# Mutating an antibody Fv against 2-hydroxy-3-oxopropionate reductase

The site on *Klebsiella pneumoniae* 2-hydroxy-3-oxopropionate reductase posed a problem of mixed chemistry. Its largely helical surface interleaves leucines and a proline with glutamates, an arginine and a glutamine, so a binder has to cover nonpolar patches without leaving the neighboring polar groups unpaired.

Target sequence: MSTLPKVAVLGLGAMGHAFASNLLKNGFTVAGWNRSPARGEDLQAHGLSLHATPQQAVADAEVIISMLADGEATLEVLAQIAPACQPQAIYCQMGTIGLPETRQAIALLRELQPAMTYIDAPVSGTKAPAEKAVEVARSSAESDAMA

Starting Fv: VH: EVQLQESGPSLVKPSQTLSLTCSVTGDSITSDVWSWIRKFPGNKLEYMGYIDGLGNTYYHPSLKSRISITRDTSKNQYYLQLNSVTTEDTATYYCARFTMDYWGQGTSVTVSS VL: DIVLTQSPATLSVTPGDSVSLSCRASQSIFILLHWYQQKSHESPRLLIKYAKSLVSGIPSRFSGSGSGTDFTLSINSVETEDFGMYFCQQALRAPYTFGGGTKLEIK

Co-folded model of the target and the binder:
Amino acid sequence: MSTLPKVAVLGLGAMGHAFASNLLKNGFTVAGWNRSPARGEDLQAHGLSLHATPQQAVADAEVIISMLADGEATLEVLAQIAPACQPQAIYCQMGTIGLPETRQAIALLRELQPAMTYIDAPVSGTKAPAEKAVEVARSSAESDAMA
Amino acid sequence: EVQLQESGPSLVKPSQTLSLTCSVTGDSITSDVWSWIRKFPGNKLEYMGYIDGLGNTYYHPSLKSRISITRDTSKNQYYLQLNSVTTEDTATYYCARFTMDYWGQGTSVTVSS
Amino acid sequence: DIVLTQSPATLSVTPGDSVSLSCRASQSIFILLHWYQQKSHESPRLLIKYAKSLVSGIPSRFSGSGSGTDFTLSINSVETEDFGMYFCQQALRAPYTFGGGTKLEIK
Repeated sequence: MSTLPKVAVLGLGAMGHAFASNLLKNGFTVAGWNRSPARGEDLQAHGLSLHATPQQAVADAEVIISMLADGEATLEVLAQIAPACQPQAIYCQMGTIGLPETRQAIALLRELQPAMTYIDAPVSGTKAPAEKAVEVARSSAESDAMA
Repeated sequence: EVQLQESGPSLVKPSQTLSLTCSVTGDSITSDVWSWIRKFPGNKLEYMGYIDGLGNTYYHPSLKSRISITRDTSKNQYYLQLNSVTTEDTATYYCARFTMDYWGQGTSVTVSS
Repeated sequence: DIVLTQSPATLSVTPGDSVSLSCRASQSIFILLHWYQQKSHESPRLLIKYAKSLVSGIPSRFSGSGSGTDFTLSINSVETEDFGMYFCQQALRAPYTFGGGTKLEIK
């Protein structure tokens, strides 16, 4: 059986918490980080590896799901984590940010870790957030086929 | 290669509207974010605002009541309008791609009676 | 607005000298700082992105360092074509403000 990718979820607000919970339910290894450490503690009983820093959360991740509050938070965290990421890891932006912030995020990632893939996958209004997280994680494991 | 070129009047009278055009070649203006920047006498640079690929705009708060950035995708041009100008709006005006890797040559605008 | 303070305002040097230009932000901007050169009658030229990443085609005598609030642009062995204005700009939050500039001039 091929192994599921190791996933990091950055931002454990209502949506990110749901993403992490559903990934755990589907057998993924999940690391999590949130600026407020109390967020996500309940998921540790379900196997979440909750980390004190975003750098620690992404260190072993093959797929990184970002659900941060806004573009400024996204850029801040991306600048911190990019040097710590696996060179071939996939960064999935699932939080909604503006087009200028998206351009900045792509440019920043390309500068700091050019082998990483950036995927813009904002949550659809027609799909449950938890279903979306599993879909993104599985699609990222098959990234060559999804080119 | 992306190239940007500013055009418009070099002299504008106080209380009038300053209108400038940025002509873009080498990329579609709908695929990126495009900025206006000005440099005052004394070498002070001010980021004025942008227009993105969907036509959404951002304006510097100090200019928000007077500024408009628009575009014409069929001409691959975007525009600056600055209403009710004063001598304090005398500057060199630049258009630039949002990532600041490509700038126009700049156009010098004097606001004077 | 995030304020960027550049110092010194003017730096007079002889070609071959090594120099450092300072940019200080009023709040943390992490590594989201860019450096520009502007010579007389030219448009600004991007030198360094994200505090320390040298832009392709820029001579290796230019380097950047710093994070948070304190940033430095260094020029090792200044050449005659390096004289002009130098600006920093923060890229964290609109308006993407510029520093007041440092003039690098021949002594």

All structures and changes in binding were computational predictions, and none was checked by experiment. Residues are numbered sequentially along each chain, not by an antibody scheme, and those of the Fv are marked VH or VL. Each variant added one mutation to the incumbent, the best design up to that point, and was compared with it.

## 1. VL Phe30 to Thr

VL Phe30, in CDR-L1, lay against target Glu76. With threonine there, the variant ranked better and became the incumbent. Thr30 kept that contact, while VL Leu32 reached target Leu75 and VL Leu92 reached Glu76. Removing a bulky ring beside the carboxylate may have let the neighboring loops settle closer.

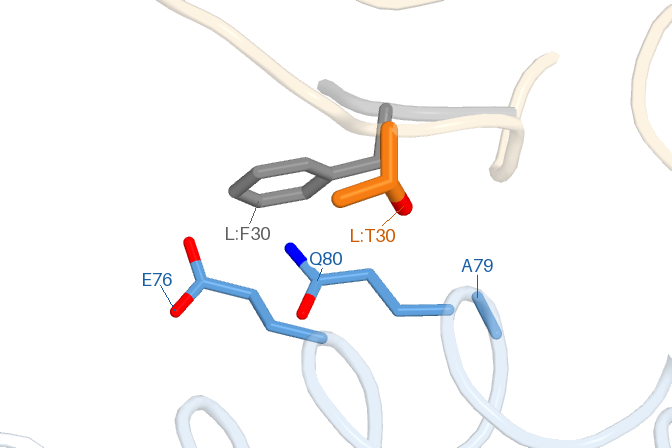
VL Phe30 to Thr near target Glu76, Ala79 and Gln80, with the old side chain in gray, the new one in orange and target residues in blue. The close-ups each come from a single predicted structure, whose polar contacts are dashed; the text follows the consensus of the predictions, so the two can differ.

## 2. VH Leu54 to Phe

In CDR-H2, VH Leu54 touched target Leu99. The phenylalanine variant was predicted to bind worse and was dropped. The ring met the same leucine and found no new partner, so the contacts left the decline unexplained.

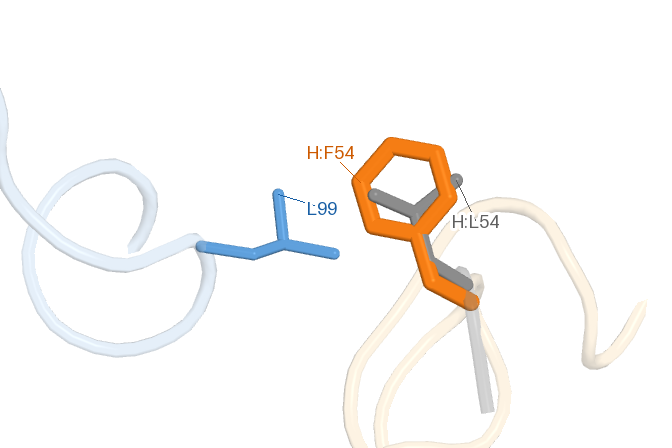
VH Leu54 to Phe beside target Leu99.

## 3. VH Asp52 to Tyr

VH Asp52, also in CDR-H2, rested against target Leu99. Tyrosine improved the ranking and was carried forward. It covered both Leu99 and Pro100, although VH Leu54 lost its contact with Leu99. An aromatic face probably suited this nonpolar patch better than a carboxylate, which is costly to strip of water.

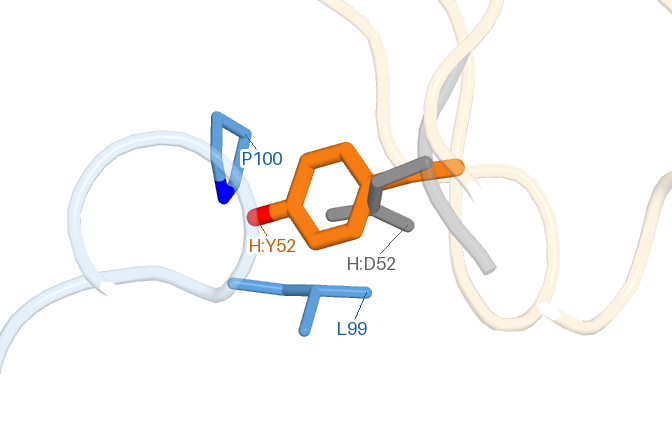
VH Asp52 to Tyr with target Leu99 and Pro100.

## 4. VL Ser53 to Thr

VL Ser53, in CDR-L2, sat against target Glu111 and hydrogen-bonded to it. This variant ranked worse, and serine stayed. Threonine preserved both interactions, but the salt bridge from framework residue VL Lys49 to Glu111 disappeared. The added methyl group may have disturbed the arrangement around the glutamate.

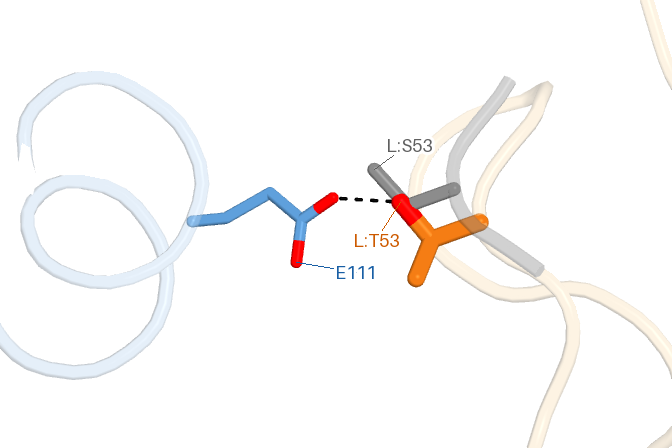
VL Ser53 to Thr beside target Glu111.

## 5. VH Tyr50 to Phe

VH Tyr50, in CDR-H2, contacted target Pro100. Removing its hydroxyl gave a design predicted to bind worse, which was not kept. The ring still met Pro100, but VL Lys49 lost its salt bridge to target Glu111 and VL Leu92 left target Glu72. These losses on the other chain suggested a small shift in pose, though the hydroxyl's role remained unclear.

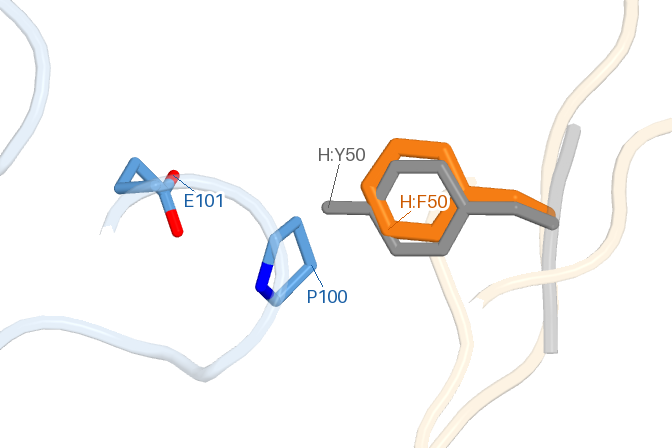
VH Tyr50 to Phe near target Pro100 and Glu101.

## 6. VL Leu32 to Val

VL Leu32, in CDR-L1, spanned target Leu75 and Leu108. Valine ranked worse and was discarded. It lost Leu75 and only grazed Leu108, and was probably too short to fill the space between them.

Elsewhere, VL Leu92 moved from target Glu72 to Leu75, VL Arg93 formed a salt bridge with Glu76, and the VL Ala94 backbone hydrogen-bonded to Glu72. VL Thr30 and Ser53 no longer packed against Glu76 and Glu111, respectively.

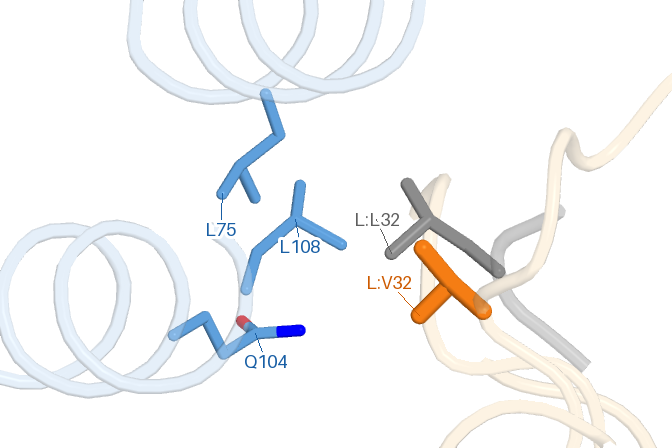
VL Leu32 to Val among target Leu75, Gln104 and Leu108.

## 7. VL Ala91 to Gln

VL Ala91, in CDR-L3, hydrogen-bonded through its backbone to target Gln104. Glutamine left the ranking about the same, and the incumbent stood. The backbone bond persisted, and the longer side chain added none of its own. CDR-L3 gained the same contacts as in variant 6, perhaps offset by the loss of the VL Lys49 salt bridge and of packing by VL Leu32 against target Leu75 and VL Ser53 against Glu111.

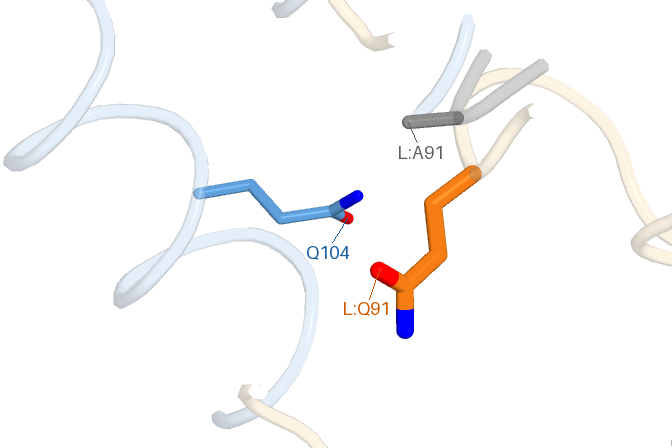
VL Ala91 to Gln beside target Gln104.

## 8. VL Leu92 to Ile

VL Leu92, in CDR-L3, lay across target Glu72 and Glu76. Its isomer was predicted to bind worse, so leucine remained. Isoleucine touched only Glu76, possibly because branching nearer the backbone changed its reach along the helix.

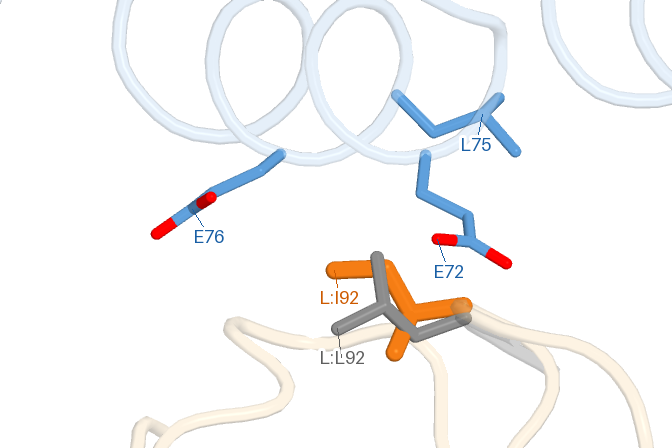
VL Leu92 to Ile with target Glu72, Leu75 and Glu76.

## 9. VH Tyr52 to His

VH Tyr52 covered target Leu99 and Pro100. The histidine variant ranked far worse and was rejected. Its complex could not be placed reliably, leaving no contacts to interpret. A smaller, more polar ring may simply have been a poor cover for this patch.

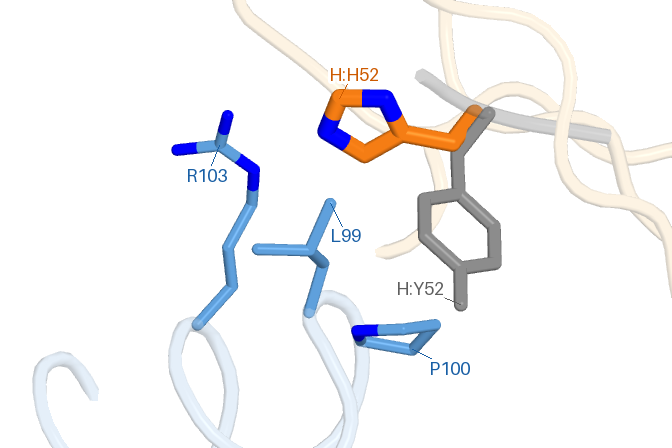
VH Tyr52 to His near target Leu99, Pro100 and Arg103.

## 10. VH Tyr52 to Ile

The same tyrosine over target Leu99 and Pro100 was next changed to isoleucine. This variant ranked worse, and tyrosine was retained. Isoleucine reached both residues, while VL Leu92 lost target Glu72. Taken with aspartate and histidine, the result suggested that the patch favored a broad aromatic surface over hydrophobicity alone.

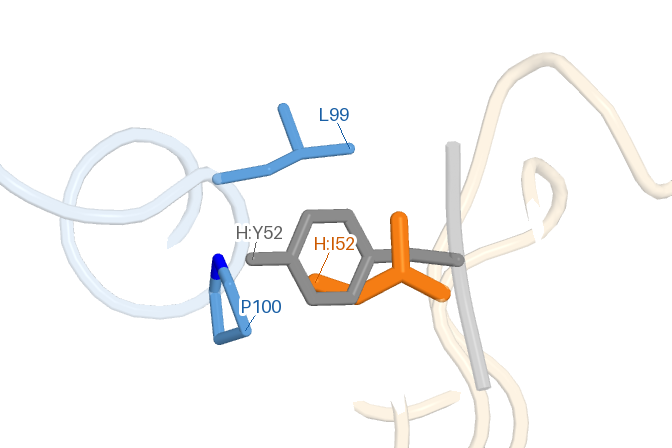
VH Tyr52 to Ile with target Leu99 and Pro100.

## 11. VH Val33 to Pro

VH Val33, in CDR-H1, abutted target Pro100. With proline in its place, the Fv was predicted to bind worse, and the mutation was dropped. The contacts were unchanged and gave no explanation, although proline may have constrained the loop unfavorably.

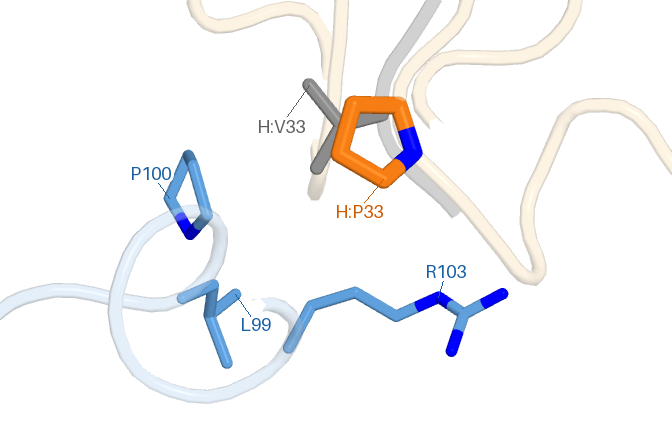
VH Val33 to Pro near target Leu99, Pro100 and Arg103.

## 12. VH Ser31 to Asn

The backbone of VH Ser31, in CDR-H1, hydrogen-bonded to target Arg103. Asparagine ranked about level with the incumbent and was not adopted. The bond remained, consistent with an interaction that depended little on the side chain.

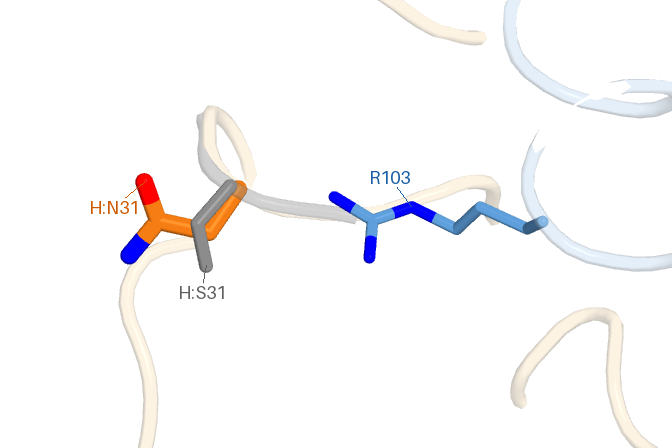
VH Ser31 to Asn beside target Arg103.

## 13. VL Ser53 to Asp

VL Ser53 still touched and hydrogen-bonded to target Glu111 when it was changed to aspartate. The variant was predicted to bind far worse and was set aside. No dependable binding geometry emerged. Repulsion between neighboring carboxylates was a plausible cause, adding a charge penalty to a position that had already disfavored the bulkier threonine.

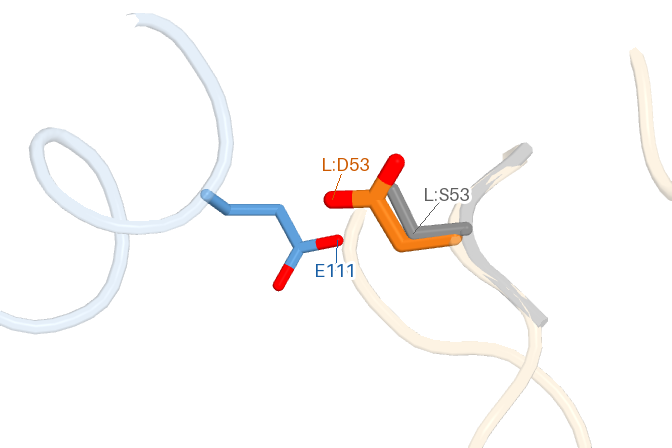
VL Ser53 to Asp, overlaid on the incumbent's pose, beside target Glu111.

## 14. VL Ile31 to Pro

VL Ile31, in CDR-L1, contacted target Leu112. Proline ranked far worse and was not retained. It touched Leu108 as well as Leu112, but VL Thr30 lost target Glu76 and VL Leu92 lost Glu72. The rigid ring may have reshaped the loop at a cost that outweighed the local gain.

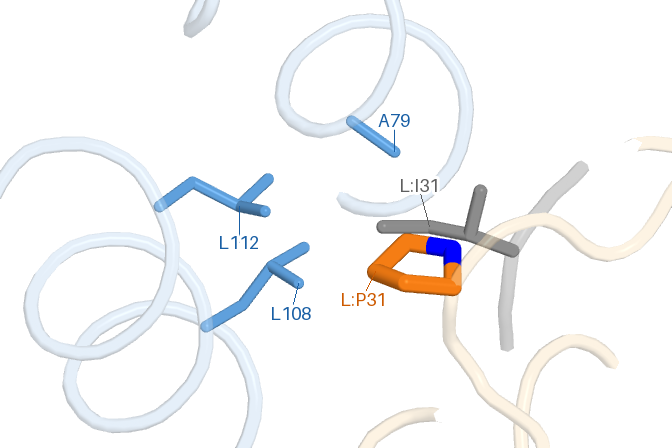
VL Ile31 to Pro among target Ala79, Leu108 and Leu112.

## 15. VL Ala91 to Thr

VL Ala91 engaged target Gln104 only through its backbone. The threonine variant was predicted to bind better and became the incumbent. It kept the backbone bond and added a side-chain hydrogen bond to Gln104. VL Leu92 moved from target Glu72 to Leu75, VL Arg93 paired with Glu76, and the VL Ala94 backbone bonded to Glu72.

Much the same rearrangement had appeared in variants 6 and 7 without net benefit. The likelier source of the gain was therefore the short hydroxyl side chain, which made a bond that neither alanine nor glutamine had made.

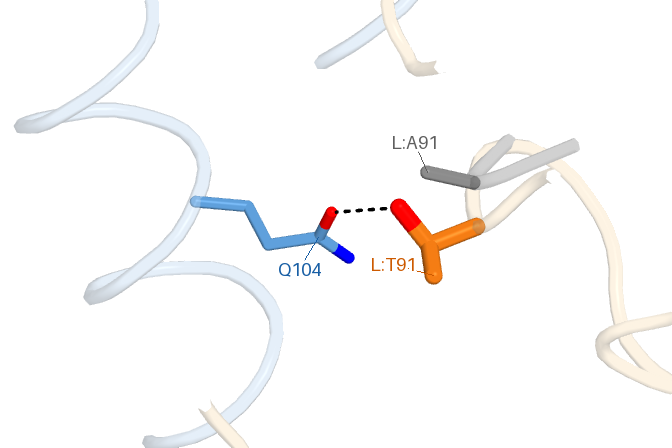
VL Ala91 to Thr beside target Gln104.

## 16. VL Ala94 to Phe

VL Ala94, in CDR-L3, now hydrogen-bonded through its backbone to target Glu72. Phenylalanine ranked far worse, so alanine stayed. The bond survived, and the contacts did not account for so large a decline. The ring may have crowded the loop.

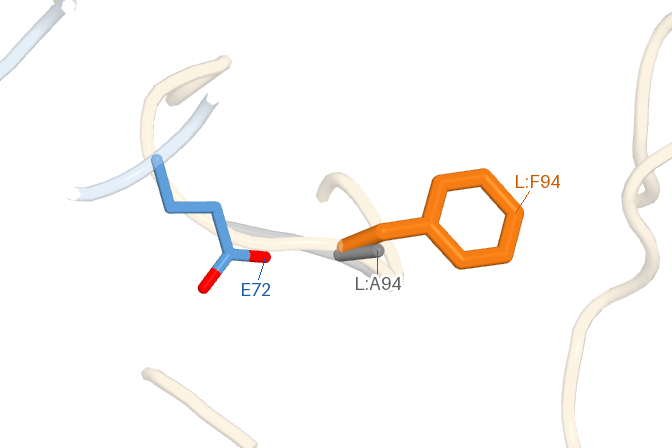
VL Ala94 to Phe beside target Glu72.

## The final design

Variant 15 was the best overall, combining VL Phe30 to Thr, VH Asp52 to Tyr and VL Ala91 to Thr. It ranked far better than the starting Fv, and its interface was predicted with confidence.

Final Fv: VH: EVQLQESGPSLVKPSQTLSLTCSVTGDSITSDVWSWIRKFPGNKLEYMGYIYGLGNTYYHPSLKSRISITRDTSKNQYYLQLNSVTTEDTATYYCARFTMDYWGQGTSVTVSS VL: DIVLTQSPATLSVTPGDSVSLSCRASQSITILLHWYQQKSHESPRLLIKYAKSLVSGIPSRFSGSGSGTDFTLSINSVETEDFGMYFCQQTLRAPYTFGGGTKLEIK

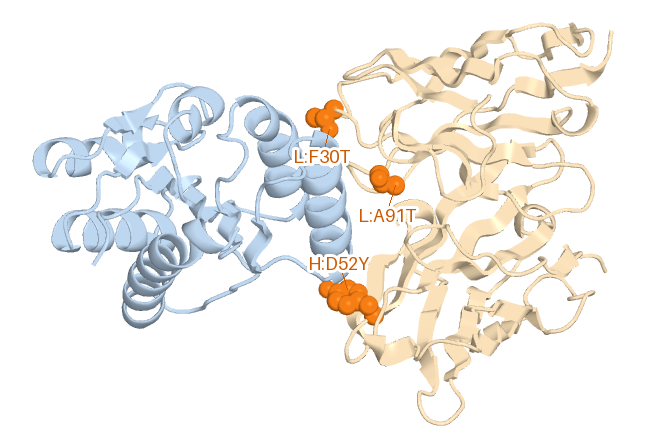
The final complex, with the target in pale blue, the Fv in pale orange and the side chains that differ from the start as orange spheres.

## What the target wants from a binder

The predictions favored broad nonpolar cover over target Leu99 and Pro100, with tyrosine at VH 50 and 52, supported by VH Val33 and Phe98. Across target Leu75, Leu108 and Leu112, they favored aliphatic side chains with enough reach, namely VL Ile31, Leu32 and Leu92. VL Tyr50 added an aromatic face against target Ala107 and Leu108.

Polar groups were best served by close-fitting partners. Target Gln104 hydrogen-bonded to VL Thr91 and Tyr50, and Arg103 paired with VH Asp32 and the backbone of VH Ser31. Target Glu72 and Glu76 formed salt bridges with VL Arg93, flanked by small residues at VL 30 and 94. Serine was preferred at VL 53, although the final model no longer showed contacts with target Glu111.

The predictions disfavored acidic residues beside target Leu99 or Glu111, phenylalanine at VL 30, VL 94, VH 50 or VH 54, and proline at VH 33 or VL 31. Even conservative swaps of leucine for valine or isoleucine ranked worse, suggesting that side-chain shape mattered alongside chemical class.